A phenylalanine on a strand near the N-terminus is the landmark of this site, flanked by charged strand residues and by helices bearing aromatic and aliphatic side chains. It belongs to the target, a cytotoxin from Mycoplasmatota, whose sequence may cover only one domain. The binder was a nanobody, numbered sequentially along its chain rather than by an antibody scheme. All structures and binding effects described here were computed, not measured.

Target sequence: MRYEILFSSRFKKSFTKLQDAEKKIFYEKLSLFIENHKHPSLRSKKIKGSKILFESSINMSIRIIWTYHDENLIIKLDIGHHDILKRL

Starting nanobody: QVQLQESGGGLVQTGGSLRLSCKASGRTSSIRTMAWSRQAPGKQREFVASIIPGISFTYYSGSVKGRFTVSRDNAKETVYLQMNDLKPEDSAVYYCAADIEDRVFVPGGKYKYWGRGTQVTVSS

Predicted complex (target, then binder):
């Protein structure tokens, strides 16, 4: 089942801070996420200590923080280097 | 209130090209996503393409990927759909849609605002 993807204001703000090469990789991974958010290459997993937050990997250093909103909507909450997990 | 006006539809030969336009008016500053859907007679409305300017992202259905390009003119509040290598199965009424959320993929019917549509007919 494909989910609708919605981006938060925080996500958009953090996205502008990425380098162009990182944005390009993000676009490729976003297309994959839309088709299958559980695809192994995304390395999606629940964030330790959270009941609702998940992380996915864009590359070795860049993470996306996201959550399910309902049965058919995913909200992208933030993006950035792995230390964004400390700001949750 | 947002109003959407499509234009540029018409009759074209197989293999031809056509460019659709969608102009938004009203409270356009609230728009975060614009999209194209289409509906052929007797079929459900289907997603074609979307653009999210806030992250510079475009997304296409598999049936049009590589042939259609969605783009936006920031100054005119206008979105375009460039359709190349047209096929008879592309014949449909094409609808412009818009949303106040940054939504990447929506099956037809979930966008907040819709235009009245423009007919595209591709002859053999």
């Amino acid at each position: 089942m494909r989910y609708e993807i919605l981006f938060s204001s925080r996500f958009k703000k953090s996205f502008t801070k990425l380098q162009d090469a990182e944005k390009k990789i993000f676009y490729e991974k976003l297309s994959l996420f839309i088709e299958n958010h559980k695809h192994p290459s995304l390395r999606s997993k629940k964030i330790k200590g959270s009941k609702i937050l998940f992380e996915s990997s864009i590359n070795m250093s860049i993470r996306i923080i996201w959550t399910y909103h309902d049965e058919n909507l995913i909200i992208k909450l933030d993006i950035g280097h792995h230390d964004i997990l400390k700001r949750l | 209130q947002v109003q959407l006006q499509e234009s540029g539809g018409g009759l074209v030969q197989t293999g031809g090209s056509l460019r659709l336009s969608c102009k938004a008016s009203g409270r356009t500053s609230s728009i975060r996503t614009m999209a194209w859907s289409r509906q052929a007679p007797g079929k459900q409305r289907e997603f074609v393409a979307s653009i999210i300017p806030g992250i510079s992202f475009t997304y296409y259905s598999g049936s049009v990927k590589g042939r259609f390009t969605v783009s936006r003119d920031n100054a005119k509040e206008t979105v375009y759909l460039q359709m190349n290598d047209l096929k008879p199965e592309d014949s449909a009424v094409y609808y412009c849609a818009a949303d106040i959320e940054d939504r990447v993929f929506v099956p037809g019917g979930k966008y907040k605002y819709w235009g009245r549509g423009t007919q595209v007919t591709v002859s053999s």

In the starting model, the binder's CDR2 lay against the target's helices, with Ile55 touching Phe7 and Phe15, and Phe57 touching Tyr27, Leu30 and Ile34. CDR3 ran along the target's strand, pairing backbones at Ile5 and Phe7 and forming salt bridges with Glu4 and Lys12. Each design was made from the best one so far, called the working design, and compared with it.

## Design 1: F57W, R103Q, K110R

With F57W, R103Q and K110R, binding was expected to fall far below that of the starting nanobody. The variant could not be placed reliably on the target, so its contacts were unknown. The binder's Phe57 had rested against the target's Tyr27, Leu30 and Ile34, where tryptophan may have been too bulky. Arg103 and Lys110 had both paired with the target's Glu4, and glutamine removed one of those positive charges. The loss could not be assigned to any single mutation, and none was kept.

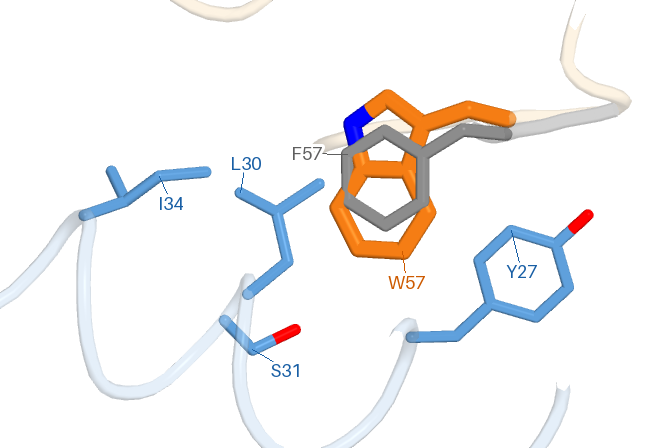
F57W beside the target's Tyr27, Leu30, Ser31 and Ile34, with the old side chain gray, the new one orange and target residues blue. Throughout, dashed lines are the polar contacts of just the one model drawn; a bond that most other predictions lack is treated as absent in the text.

## Design 2: Y59D, R103G

The Y59D, R103G variant was predicted to bind far more weakly than the working design, and was dropped. It too lacked a dependable binding geometry. The binder's Tyr59 had hydrogen-bonded to the target's Arg2 and Glu35 while leaning on Ile34. Aspartate is too short to stand in for that ring and might be repelled by Glu35. Glycine at 103 gave up the salt bridge to the target's Glu4 and may also have loosened CDR3.

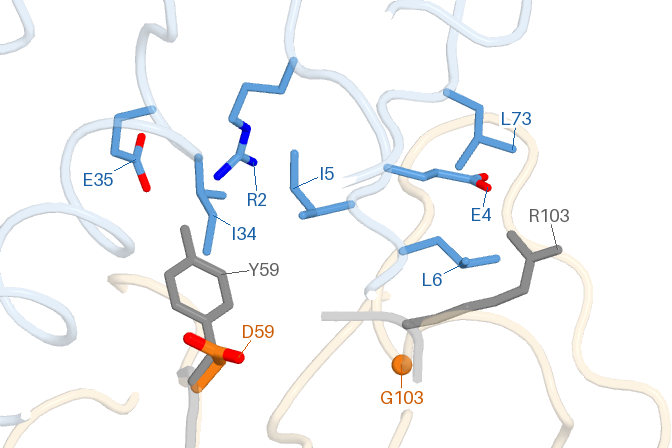
Y59D and R103G, laid onto the earlier design's pose, near the target's Arg2, Glu4, Ile34 and Glu35.

## Design 3: I55T, S56L, F105E

The modelled effect of I55T, S56L and F105E on affinity was strongly detrimental, and they were discarded. No trustworthy complex emerged. The binder's Ile55 had sat against the target's Phe7 and Phe15, an aromatic surface that would suit polar threonine less well. Ser56 had shared a backbone hydrogen bond with the target's Tyr27, and leucine added bulk there. Phe105 had only grazed the target's Arg2, Glu4 and Ile5, but its replacement could have put a negative charge beside Glu4.

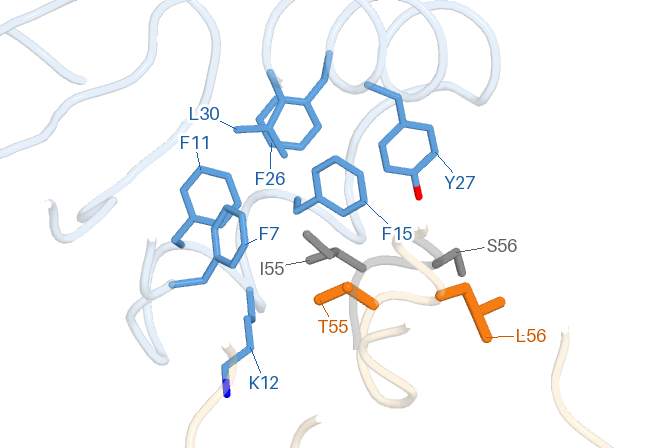
I55T and S56L with the target's Phe7, Phe15, Tyr27 and neighboring residues.

## Design 4: G109E

Once G109E was introduced, the nanobody was predicted to bind neither more tightly nor more weakly. Neither glycine nor glutamate at this CDR3 position made lasting contact with the target, which probably explains why the added charge mattered little. The working design kept Gly109.

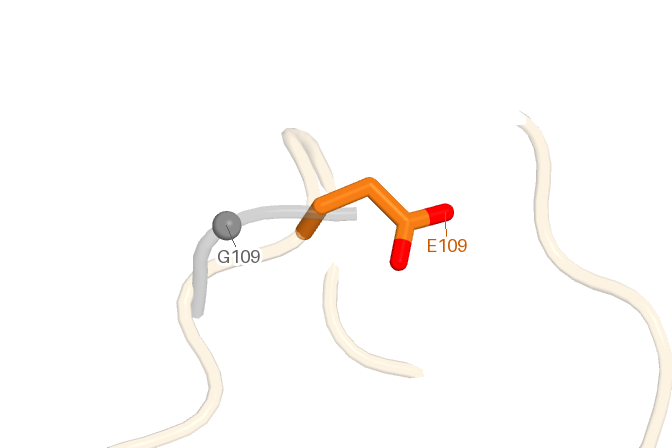
G109E, with no target residue close enough to be drawn.

## Design 5: S56Q, R103Q, F105L

With S56Q, R103Q and F105L, binding was expected to decrease. The binder's Gln56 only brushed the target's Tyr27, without the earlier backbone hydrogen bond. Gln103 lay against the target's Leu6 instead of forming a salt bridge with Glu4. Leu105 did settle against Glu4, but the binder's Val104 lost touch with the target's Phe7. The new contacts apparently did not make up for those lost, and the starting sequence stayed in place.

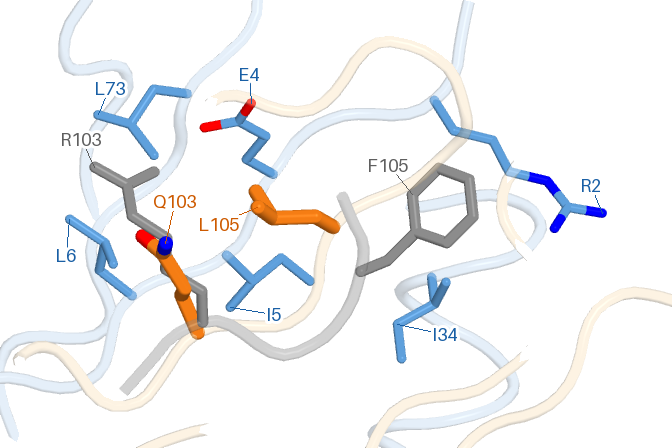
R103Q and F105L near the target's Arg2, Glu4, Ile5 and Leu6.

## Design 6: S56D, F57T, V104T

The S56D, F57T, V104T variant showed far weaker predicted binding and was set aside. Its position on the target was too uncertain to read contacts from. The binder's Phe57 had covered the target's Tyr27, Leu30 and Ile34, while Val104 had nestled among Ile5, Phe7 and Ile34. Both became threonine, and Asp56 added a charge where serine had met Tyr27. Together these mutations plausibly made the binder too polar for a hydrophobic surface.

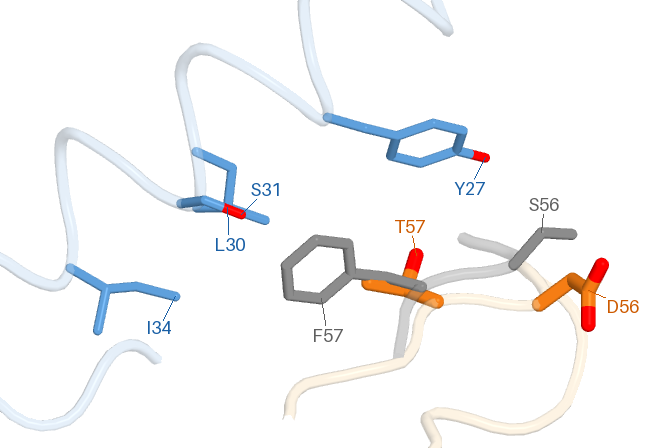
F57T and S56D, laid onto the earlier design's pose, beside the target's Tyr27, Leu30, Ser31 and Ile34.

## Design 7: I55L

No appreciable effect on affinity was predicted for I55L. Like isoleucine, the binder's Leu55 rested on the target's Phe7 and Phe15 and kept the backbone hydrogen bond with Tyr27. This patch seemed to accept either branching pattern in a hydrophobic side chain of that size. Ile55 was retained.

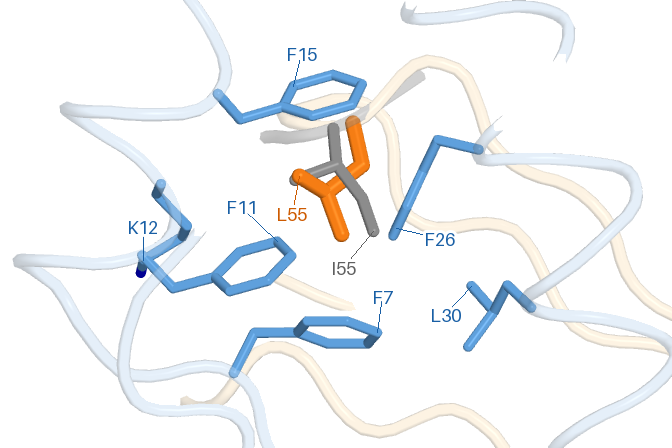
I55L among the target's Phe7, Phe11, Lys12, Phe15, Phe26 and Leu30.

## Design 8: R32H, F57V, D102L

Once R32H, F57V and D102L were introduced, the nanobody became a weaker binder in the model. In CDR1, histidine relieved the closeness of Arg32 to the target's like-charged Lys12, but made no stable contact itself. The binder's Leu102 kept the backbone pairing with the target's Phe7 and still touched Phe7 and Lys12, yet could not form aspartate's salt bridge. Val57 reached the target's Phe15 and Tyr27 but no longer Leu30 or Ile34.

The lost charge pair and smaller hydrophobic footprint may have outweighed any gains, including a new contact between the binder's Ile55 and Lys12. The mutations were not adopted.

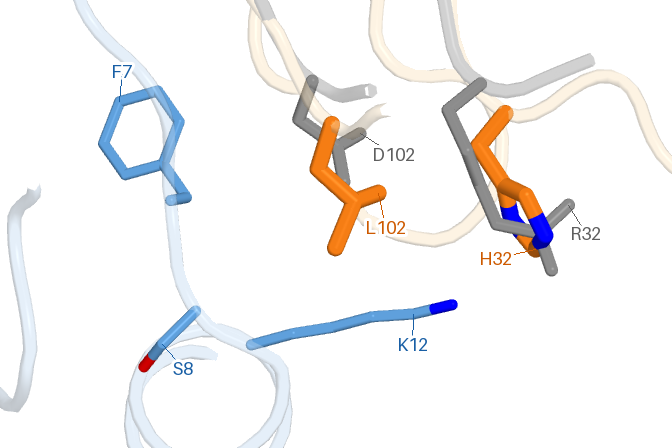
D102L and R32H near the target's Phe7, Ser8 and Lys12.

## Design 9: E101V, F105S

With E101V and F105S, binding was expected to increase. The binder's Phe105 had made only glancing contact, whereas Ser105 sat against the target's Glu4 and hydrogen-bonded to it. A small hydroxyl is a natural partner for a carboxylate. Val101 touched the target's Leu6 as glutamate had, but offered a nonpolar match and removed a negative charge.

Either mutation could have supplied the gain, which came even though the binder's Val104 lost contact with the target's Phe7. Both entered the working design.

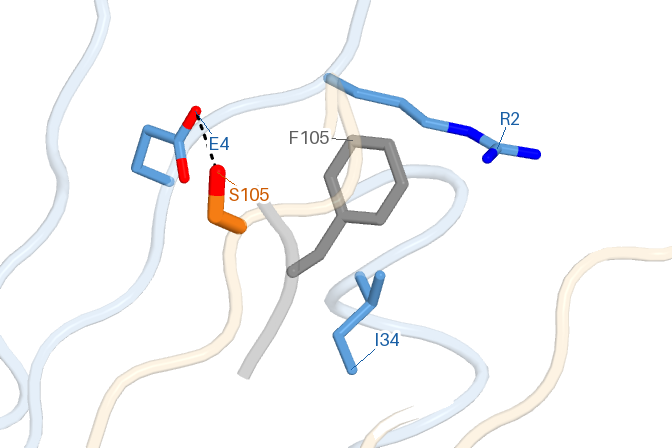
F105S with the target's Arg2, Glu4 and Ile34.

## Design 10: D102Q, V104T

The D102Q, V104T variant was predicted to bind far more weakly than the new working design, and was rejected. The model gave it no reliable placement. The binder's Asp102 and Val104 had paired backbones with the target's Phe7 and Ile5, respectively. Such bonds remain chemically possible after substitution, so the side chains were the likelier cause. Glutamine lacked the charge to pair with the target's Lys12, and threonine, though shaped like valine, brought a hydroxyl toward the target's Ile34.

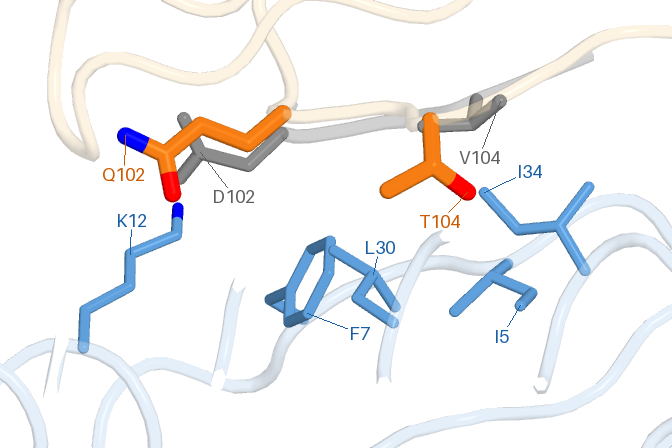
V104T and D102Q near the target's Ile5, Phe7, Lys12, Leu30 and Ile34.

## Design 11: S105F, V106Q, P107S

The computed effect of S105F, V106Q and P107S on affinity was detrimental. The binder's restored Phe105 still touched the target's Glu4 but lost serine's hydrogen bond. Val106 had leaned on the target's Arg2 and Ile34, and Pro107 on Glu4, while neither Gln106 nor Ser107 held a persistent contact. This stretch of CDR3 appeared to lose much of its grip, and the working design was unchanged.

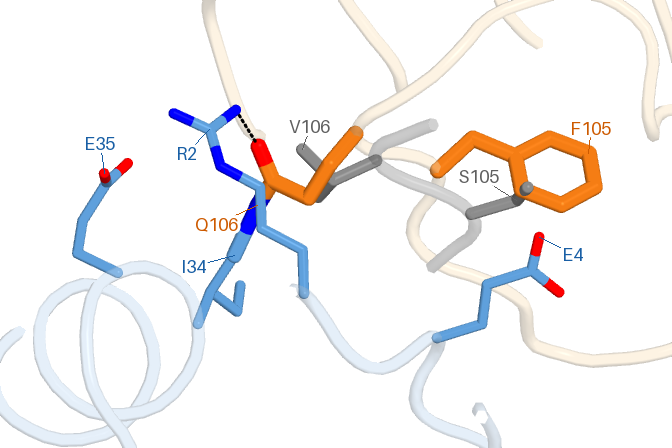
V106Q and S105F near the target's Arg2, Glu4, Ile34 and Glu35.

## Design 12: P107N

Once P107N was introduced, the nanobody was predicted to become a tighter binder. Its Pro107 had simply rested against the target's Glu4, whereas Asn107 formed a hydrogen bond to the backbone of the target's Arg2. Asparagine's amide can satisfy an exposed backbone group, which proline's ring cannot. The mutation was made alone, so the gain was its own, with that bond the likely reason. It was carried forward.

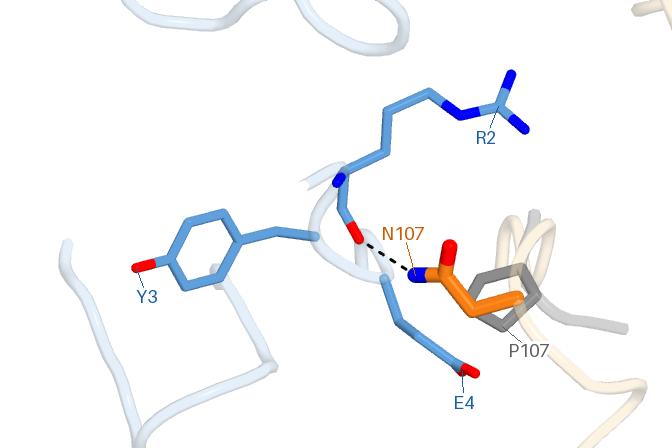
P107N beside the target's Arg2, Tyr3 and Glu4.

## Design 13: P53F, V106E, K110R

With P53F, V106E and K110R, binding was expected to increase over the working design. The binder's Lys110 had by then been touching the target's Glu4 without a salt bridge, and Arg110 formed one, perhaps helped by its longer reach. Position 106 moved from the target's Arg2 to Met1. Position 53, in CDR2, had no lasting target contact before or after.

Elsewhere, the binder's Val104 regained side-chain contact with the target's Ile5 and Phe7. The binder's Ile52 left Phe7, however, and Tyr59 lost its contact with the target's Ser31 and its hydrogen bond to Glu35. No single mutation could be credited, and all three joined the working design.

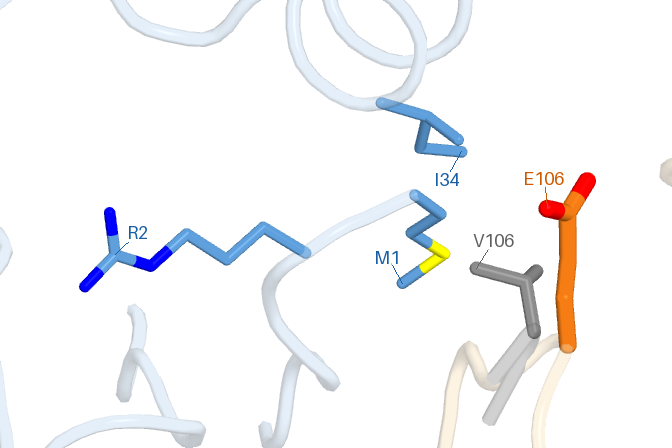
V106E with the target's Met1, Arg2 and Ile34.

## Design 14: S56G

The S56G variant showed predicted binding on par with the working design. The binder's Gly56 only skimmed the target's Tyr27, and the backbone hydrogen bond was lost. That bond therefore seemed dispensable, at least with a residue this small, so its loss alone probably did not explain design 5. Ser56 stayed.

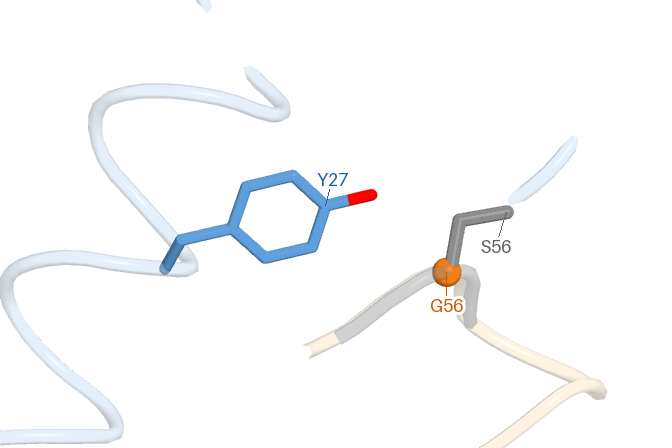
S56G beside the target's Tyr27.

## Design 15: T33S, V101E

The predicted effect of T33S and V101E on affinity was unfavorable. Position 33, in the binder's CDR1, had no stable target contact with either residue. Glu101 touched the target's Leu6 more than valine had, and the binder's Tyr59 regained the target's Ser31, but Val104 slipped away from the target's Ile5 and Phe7.

The contacts gave only a partial explanation, since design 9 had improved while also losing the contact with Phe7. Both outcomes fitted a preference for valine at 101, though neither isolated it. Thr33 and Val101 were retained.

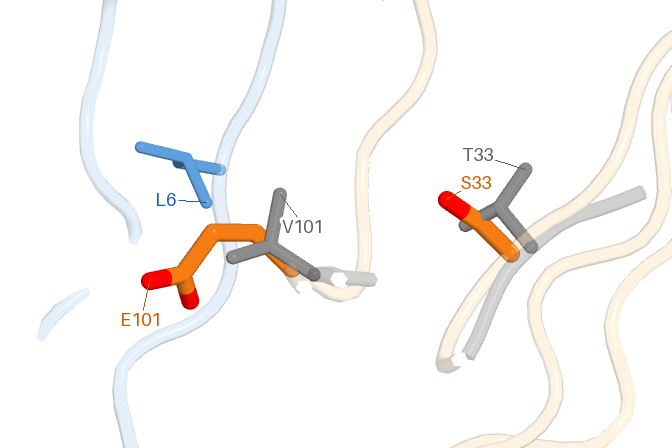
V101E and T33S with the target's Leu6.

## Design 16: E106V, R110K

Once E106V and R110K were introduced, the nanobody was expected to bind about as tightly as before. The binder's Val106 returned from the target's Met1 to Arg2, and Lys110 touched Glu4 without the salt bridge. Meanwhile the binder's Tyr59 recovered its hydrogen bond to the target's Glu35, perhaps in compensation.

Undoing these two mutations from design 13 left P53F in place with little predicted cost. This hinted that Phe53 had contributed indirectly, although no target contact explained how. The working design was kept.

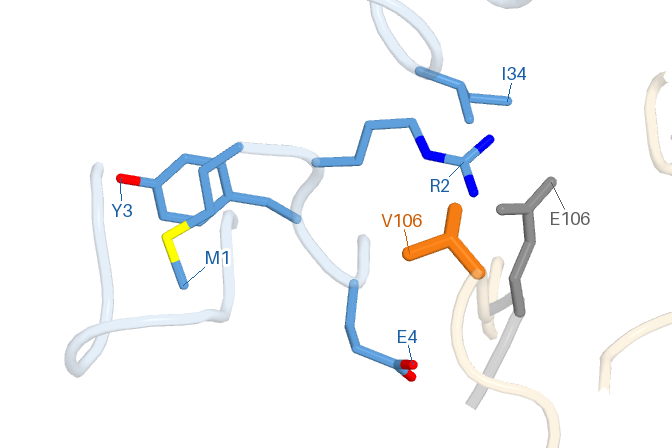
E106V near the target's Met1, Arg2, Tyr3, Glu4 and Ile34.

## The final design

The best design overall was design 13, carrying P53F, E101V, F105S, V106E, P107N and K110R. It was predicted to bind far better than the starting nanobody, with a confidently modelled interface.

Final nanobody: QVQLQESGGGLVQTGGSLRLSCKASGRTSSIRTMAWSRQAPGKQREFVASIIFGISFTYYSGSVKGRFTVSRDNAKETVYLQMNDLKPEDSAVYYCAADIVDRVSENGGRYKYWGRGTQVTVSS

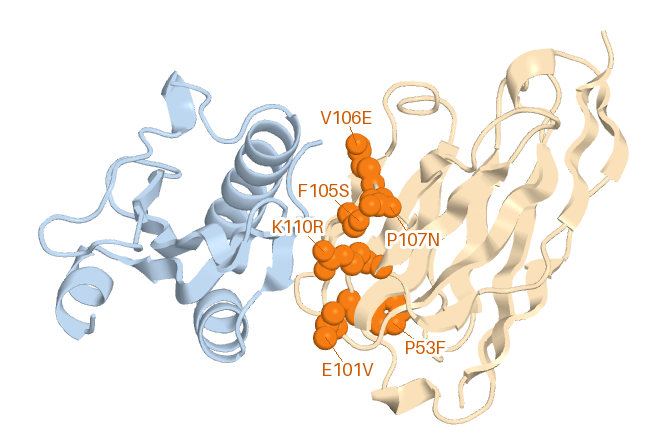
The whole final complex, with the target pale blue, the binder pale orange and side chains that differ from the start as orange spheres.

## What the target wanted

The predictions favored hydrophobic side chains against the target's helices and Phe7. That meant isoleucine or leucine at binder position 55 for Phe7 and Phe15, Phe57 across Tyr27, Leu30 and Ile34, and Tyr59 beside Ile34. The binder's Val104 joined this patch to the strand, touching the target's Met1, Ile5, Phe7 and Ile34 and pairing backbones with Ile5.

Around that core, the predictions favored complementary charges and hydrogen bonds. The binder's Asp102 paired with the target's Lys12, while Arg103, Ser105 and Arg110 converged on Glu4. Asn107 was beneficial on its own, although its bond to the target's Arg2 was not among the final model's contacts. Val101 and Phe53 seemed worth keeping, on less direct evidence. Glycine at 56, glutamate at 109 and the joint return to Val106 and Lys110 were tolerated.

The predictions disfavored designs that put threonine at 55, 57 or 104, resized Phe57, replaced Tyr59 with aspartate, put a larger residue at 56, or removed the charge at 102 or 103. Each of those mutations came with others, so the warnings applied most firmly to the combinations tried.